# Designing a minibinder against an Aerococcus acetyltransferase

The target is the [ribosomal protein bS18]-alanine N-acetyltransferase of Aerococcus, or possibly one domain of it.

Target sequence: MLKRLETGGGEDMWLLLQAAYPQTPSWTIEALDYFLSRPYAQTFAYYDGEDLVALAQFQLLAGEAELLNLAVLPAYQRKRLGQQLLEEAIGQLAGEGAERIYLEVRAGNLPAQALYQKLGFERLAIRQSYYPDGEDAWIYCLLV

Starting binder, 63 residues: MTKEELEKQLEKHRKSGPISRIILLMLFEKYVGRPATAEDFRKLRSFTSNDETIDYFEEQANQ

Co-folded model of the target and the binder:
């Protein structure tokens, strides 16, 4: 069930992000709690009972949104929760005044890119050698 | 937060990849002392180096 998070849950979000991205732990509980409290924060979550199983975090200001985190627990990844979460979040963002949604993704993350393209995102630009290992980042944009 | 602390935080969080936008926004608002605006988001999204980022943080903090 989709929930919009506005307070609390930084530890739960951190645990989910660690499980989904064990090789790149660049989040802190402090930063997640801080962001959650900000007026531009748009944080959407799926729960299974009391367990946080999927998360999508955006910033939205002046009609521009950016997807900052998308994570689904590994055990739940074959249930298309990521697609469902993004579809519902995009609808909510449009209702909050979003006109454009941006995201950045590794060039080699073909599954994520396929998902974004299915949702109507279009490739806008490349940031060459953006990551420390030399991988490019693709920038996608969705007009809402 | 001091400039030295900011530099250490940026270096720490960029070691394995681009710094999380969530961390960058927190550092910005704490260093500059005001909420980020839409222009701040666009500027921070455009930077590719810590030097550019620190210069912008300092410019905004001194206004």
């Amino acid at each position: 069930m989709l929930k919009r998070l506005e307070t609390g849950g930084g530890e739960d979000m951190w645990l989910l992000l660690q499980a989904a991205y064990p090789q790149t732990p660049s989040w802190t509980i402090e930063a997640l709690d801080y962001f959650l409290s900000r007026p531009y924060a748009q944080t959407f979550a799926y729960y299974d009972g009391e367990d946080l199983v999927a998360l999508a975090q955006f910033q939205l200001l002046a009609g521009e949104a950016e997807l900052l985190n998308l994570a689904v627990l590994p055990a739940y990844q074959r249930k298309r929760l990521g697609q469902q979460l993004l579809e519902e979040a995009i609808g909510q963002l449009a209702g909050e005044g979003a006109e454009r949604i941006y995201l950045e993704v590794r060039a080699g993350n073909l599954p994520a890119q396929a998902l974004y393209q299915k949702l109507g995102f279009e490739r806008l630009a490349i940031r060459q050698s953006y990551y420390p290992d030399g991988e490019d980042a693709w920038i996608y944009c969705l007009l809402v | 937060m001091t400039k030295e602390e900011l530099e250490k935080q940026l270096e720490k969080h960029r070691k394995s990849g681009p710094i999380s936008r969530i961390i960058l926004l927190m550092l910005f608002e704490k260093y500059v002392g005001r909420p980020a605006t839409a222009e701040d988001f666009r500027k921070l999204r455009s930077f590719t180096s810590n030097d550019e980022t620190i210069d912008y943080f300092e410019e905004q903090a001194n206004q």

The target's site includes a helix bearing Ala31, Leu32, Tyr34 and Phe35, strands bearing Leu61, Glu64, Glu66, Leu68 and Glu104, and loops around Trp27, Tyr40 and Tyr130.

Every structure and outcome here is computed, and none is measured. Each variant modifies the baseline, the best design so far, and is compared with it. Substituted residues always belong to the binder.

## 1. Gly17 to Glu, Met26 to Leu

If these substitutions were made, predicted binding would be severely compromised. Gly17 only grazes target Pro132, while Met26 lies against target Glu30, Ala31 and Tyr34. The variant has no reliable pose. Branched leucine may fit less well than flexible methionine, or the loop may need glycine's freedom.

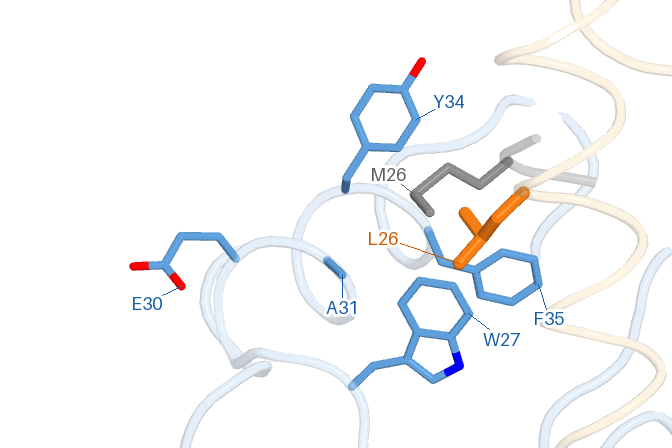
Met26 to Leu near target Glu30, Ala31 and Tyr34, with the old side chain gray, the new one orange and target residues blue. Each close-up shows one of several predicted models, with close polar atoms joined by dashes; a bond that most other predictions lack is treated as absent in the text.

## 2. Ile22 to Pro, Met26 to Ala

This pair is expected to impair binding greatly. Ile22, in the binder's second helix, packs against target Ala31, Leu32, Phe35 and Leu68. Proline tends to break helices and alanine lacks methionine's reach, so either could explain why no convincing complex emerges.

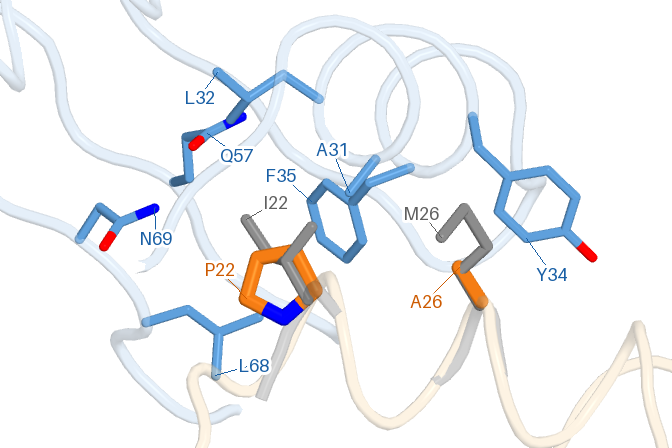
Ile22 to Pro and Met26 to Ala, overlaid on the baseline pose near target Ala31, Leu32, Tyr34 and Phe35.

## 3. Ser20 to Gly, Arg45 to His

According to the prediction, this variant binds far worse than the baseline. Ser20 just brushes target Ser26 and Trp27, whereas Arg45, in the third helix, forms salt bridges with target Glu64 and Glu66. Shorter and mostly neutral, histidine is an unlikely stand-in, though the new pose is too uncertain to tell.

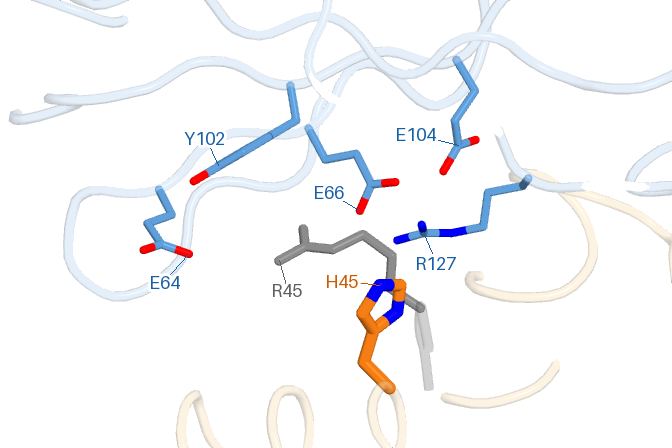
Arg45 to His near target Glu64, Glu66 and Arg127.

## 4. Ile22 to Phe, Met26 to Gln

With these substitutions, predicted binding would fall sharply. No dependable pose remains. Phenylalanine may crowd the hollow beside target Leu32 and Phe35, and glutamine brings a polar amide to methionine's largely nonpolar contact.

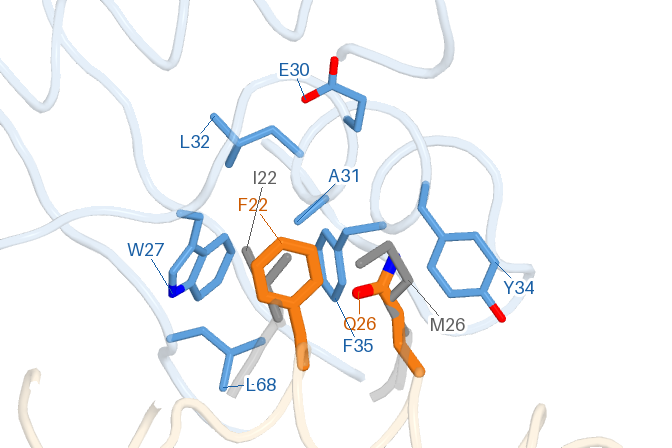
Ile22 to Phe and Met26 to Gln near target Ala31, Leu32, Tyr34 and Phe35.

## 5. Leu25 to Phe, Arg42 to Asn

These changes are predicted to weaken binding drastically. In the baseline, Leu25 rests on target Phe35 and Arg42 pairs with target Glu64. The variant cannot be placed with confidence, perhaps because the ring is too bulky or because asparagine lacks the charge.

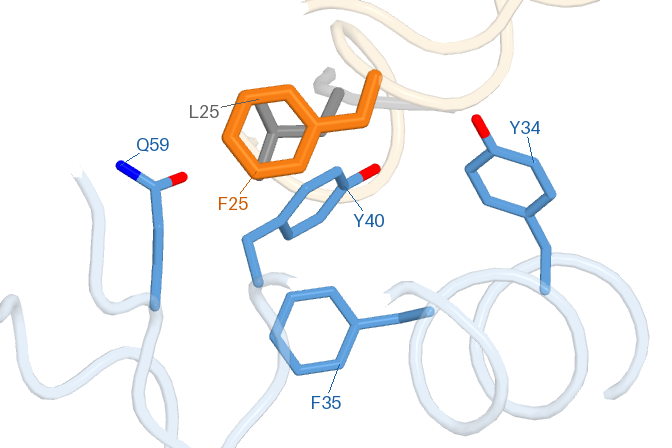
Leu25 to Phe near target Tyr34, Phe35 and Tyr40.

## 6. Ser16 to Leu, Ile23 to Leu

The prediction has this variant binding worse than the baseline. Leu16 finds target Pro25, and binder Ser20 settles against target Trp27. However, Leu23 does not keep isoleucine's contact with that tryptophan, and binder Leu25 leaves target Phe35. Shape may matter even between isomers.

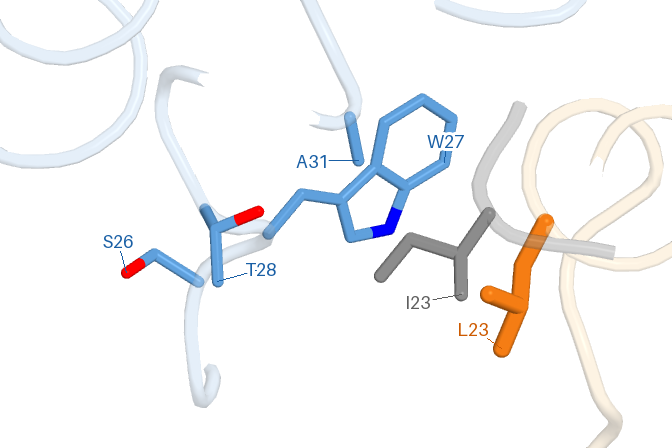
Ile23 to Leu near target Ser26 and Trp27.

## 7. Leu25 to Gln, Lys30 to Phe

If both were introduced, modelled binding would suffer badly. Gln25 trades target Phe35 for Tyr40 and a hydrogen bond to Gln59. Phe30 gives up lysine's salt bridge with target Glu30 and scarcely reaches Tyr34. The binder shifts, drawing Ile22 off target Ala31 and Leu32, and the new bond apparently cannot compensate.

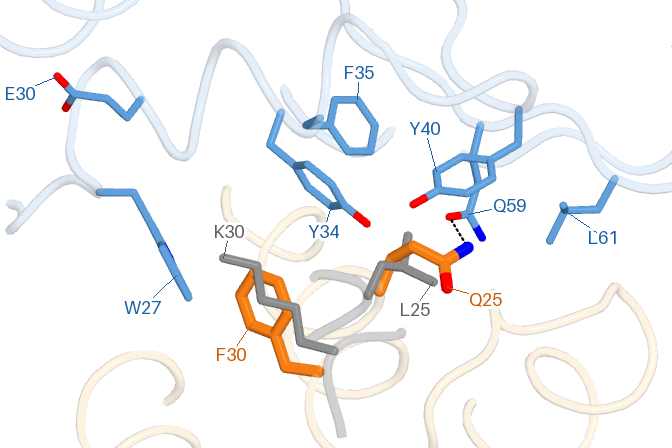
Leu25 to Gln and Lys30 to Phe near target Glu30, Tyr34, Phe35 and Gln59.

## 8. Arg14 to Tyr, Ala38 to Met

This combination is expected to reduce binding greatly. Tyr14 makes fuller contact with target Pro132, and Met38 meets target Leu61 as alanine does. Elsewhere, binder Ile22 loses target Leu32, Leu25 moves from target Phe35 to Tyr40, and Glu29 loses its hydrogen bond to that tyrosine. The added bulk may push the second helix out of place.

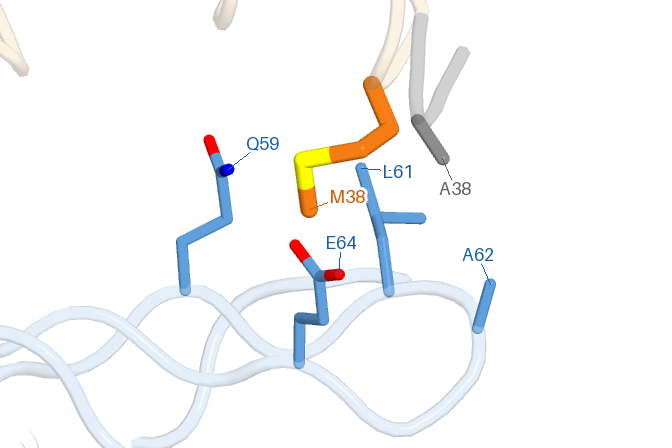
Ala38 to Met near target Gln59 and Leu61.

## 9. Met26 to Ile, Ser46 to Trp

This variant is predicted to bind less well than the baseline. Trp46 reaches a new patch at target Leu124, Ala125 and Ile139. Ile26 keeps target Ala31 and Tyr34 but not Glu30, while binder Ile22 and Leu25 shed contacts with the same target helix. Gains at the edge seem not to repay losses at the center.

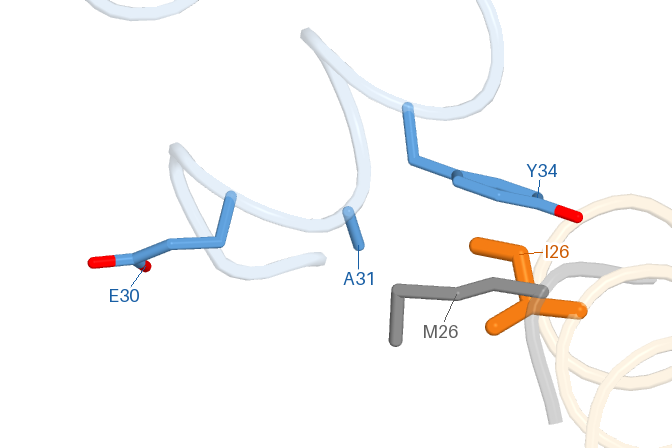
Met26 to Ile near target Glu30, Ala31 and Tyr34.

## 10. Pro18 to Asp, Thr48 to Arg

If these substitutions were made, predicted binding would improve. Loop residue 18 moves from target Tyr130 and Tyr131 to Pro132. Arg48 hydrogen-bonds to the backbone of target Ser129, where threonine holds no steady contact. Binder His13 and Arg21 gain hydrogen bonds to target Ser26 and Tyr130, respectively. These polar links may outweigh the losses, which include Arg45's bridge to target Glu64. Both substitutions enter the baseline.

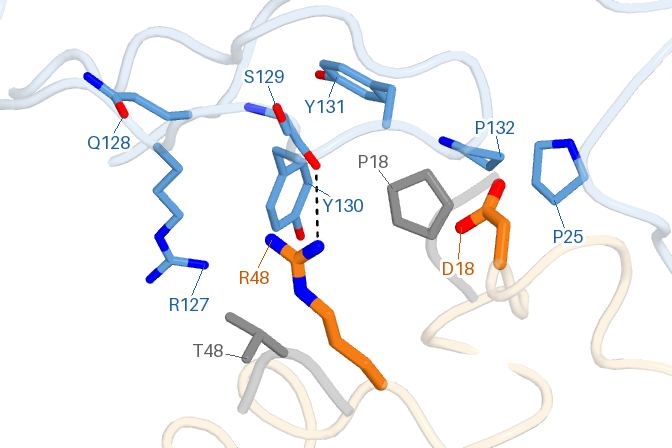
Pro18 to Asp and Thr48 to Arg near target Ser129, Tyr130, Tyr131 and Pro132.

## 11. Pro35 to Glu, Phe41 to Leu

This pair is predicted to improve binding. Glu35 adds a loop contact with target Pro39, and Leu41 keeps target Gln59 and Leu61 while releasing Tyr40. Binder Glu29 gains a salt bridge with target Arg38, and binder Arg21 and Ala38 regain target Leu68 and Leu61, although the recent hydrogen bonds from Arg21 and Arg48 disappear. The smaller leucine may allow closer seating, but its effect is not isolated. Both substitutions are carried forward.

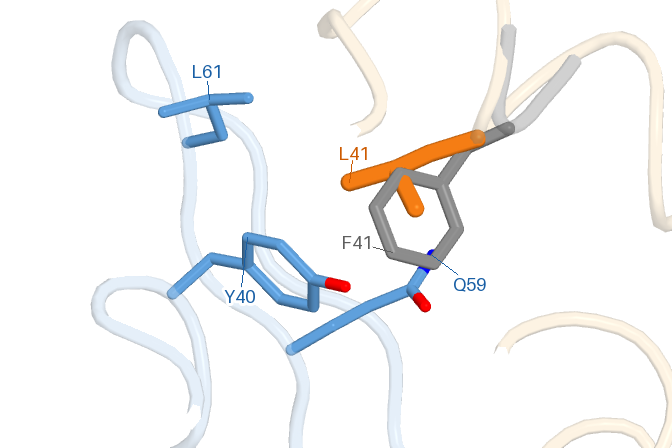
Phe41 to Leu near target Tyr40, Gln59 and Leu61.

## 12. Arg21 to Thr, Glu35 to Arg

According to the prediction, this variant binds much worse than the baseline. Arg21 bridges target Glu66 and Glu104, which short, neutral threonine cannot do. Arg35 also reverses a charge near target Arg38. Either might account for the lack of a credible pose.

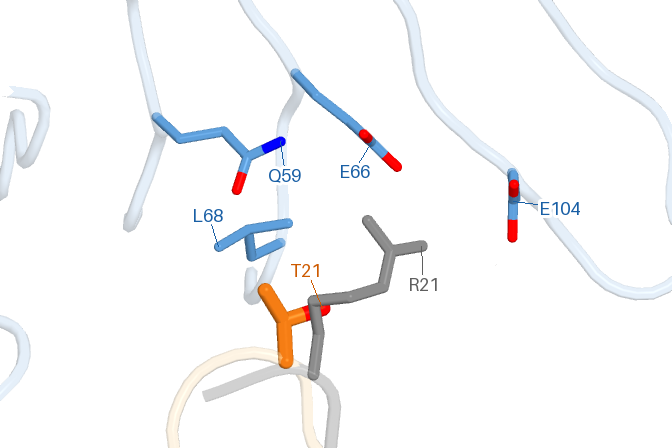
Arg21 to Thr, overlaid on the baseline pose near target Glu66, Leu68 and Glu104.

## 13. Arg45 to Met, Ser46 to Ile

With these changes, modelled binding would drop steeply. Met45 retains a backbone hydrogen bond with target Tyr130 but loses the one with Arg127 and the salt bridge to Glu66. Position 46 has no steady contact before or after. As with histidine, the missing positive charge is a plausible cause.

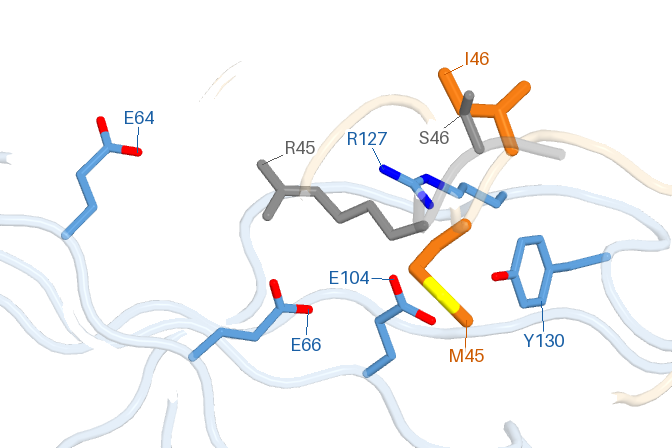
Arg45 to Met and Ser46 to Ile near target Glu66, Arg127 and Tyr130.

## 14. Lys15 to Tyr, Arg42 to Lys

These substitutions are expected to impair binding. Neither residue at position 15 engages the target, and Lys42 hardly reaches target Glu64, arginine's salt-bridge partner. Charge alone seems insufficient without arginine's longer, broader tip.

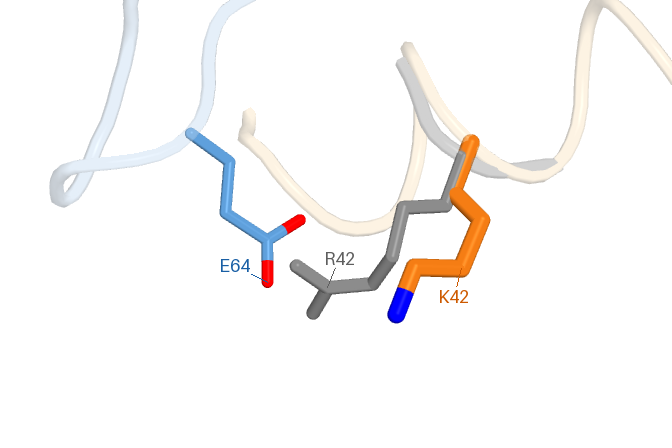
Arg42 to Lys near target Glu64.

## 15. Ile22 to Thr, Lys30 to Met

The prediction puts this variant's binding far below the baseline's. Threonine brings a hydroxyl to the nonpolar patch at target Ala31, Leu32 and Phe35, and methionine cannot form a salt bridge with target Glu30. No trustworthy pose is available to distinguish these explanations.

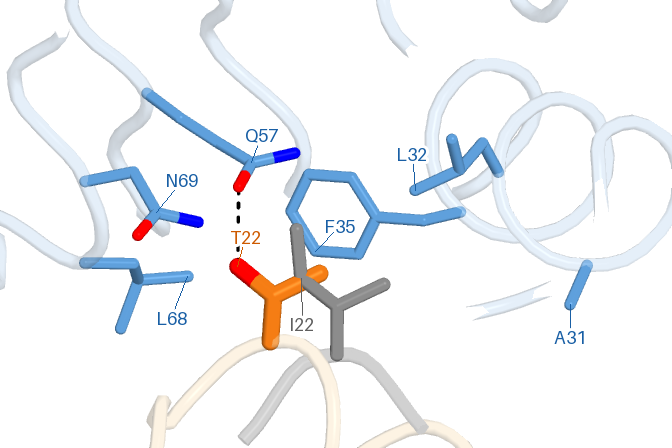
Ile22 to Thr near target Ala31, Leu32 and Phe35.

## 16. Glu29 to Tyr, Thr37 to Val

If these were introduced, predicted binding would be greatly compromised. Glu29 hydrogen-bonds to target Tyr34 and Tyr40 and pairs with Arg38, while Thr37 only skims target Leu61. The variant's placement is uncertain, but a large neutral ring seems unlikely to reproduce the carboxylate's network.

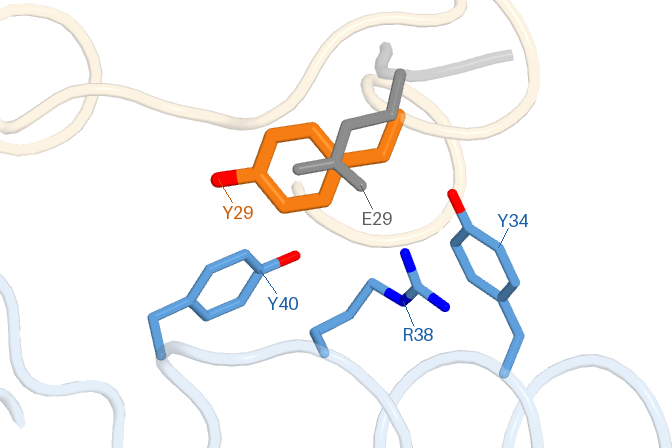
Glu29 to Tyr near target Tyr34, Arg38 and Tyr40.

## 17. Glu35 to Leu, Thr37 to Trp

This pair is expected to weaken binding severely, and it yields no reliable complex. The modest baseline contacts, with target Pro39 and Leu61, do not explain so large an effect. Thr37 might help cap the binder's third helix, but that is conjecture.

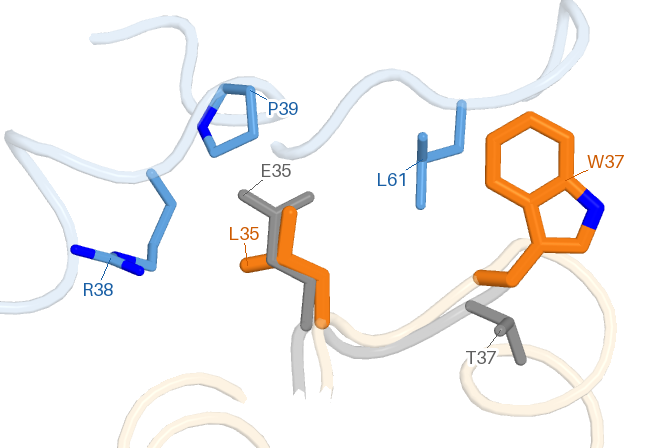
Glu35 to Leu and Thr37 to Trp near target Arg38, Pro39 and Leu61.

## 18. Glu29 to Leu, Arg48 to Pro

This variant is predicted to bind far worse than the baseline, with no convincing pose. Leucine offers neither charge nor hydrogen bonds to target Tyr34, Arg38 and Tyr40. Arg48 makes only glancing contact with target Tyr130, though proline could distort its loop.

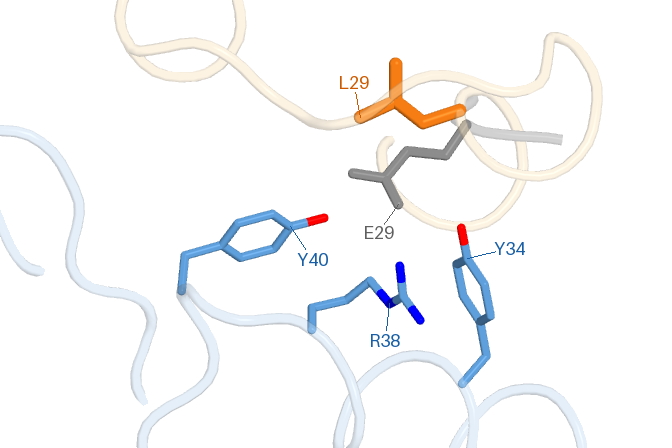
Glu29 to Leu near target Tyr34, Arg38 and Tyr40.

## What this target wants from a binder

The best design is variant 11, carrying Pro18 to Asp, Pro35 to Glu, Phe41 to Leu and Thr48 to Arg. Its interface is modelled with confidence, and its predicted binding is far better than the starting binder's.

Final sequence: MTKEELEKQLEKHRKSGDISRIILLMLFEKYVGREATAEDLRKLRSFRSNDETIDYFEEQANQ

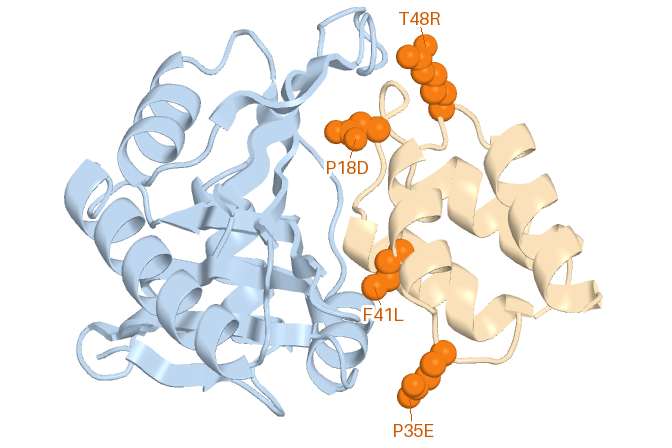
The final complex, with the target pale blue, the binder pale orange and side chains that differ from the start as orange spheres.

Because substitutions come in pairs, preferences at single positions remain inferences. The predictions favor a nonpolar center on the binder's second helix, with Ile22, Ile23, Leu25 and Met26 covering target Trp27, Ala31, Leu32, Tyr34 and Phe35. Beside it, they favor a small Ala38 and an aliphatic Leu41 against target Leu61.

They also favor matched charges. Binder Arg21, Arg42 and Arg45 face target Glu64, Glu66 and Glu104, and binder Lys30 meets target Glu30. Binder Glu29 supplies a carboxylate for target Tyr34, Arg38 and Tyr40. In the loops, the favored design has polar residues at 18, 35, 37 and 48.

The predictions argue against removing those charges, putting proline, aromatic rings or polar groups into the nonpolar center, and gaining peripheral contacts at the expense of packing against the target's helix.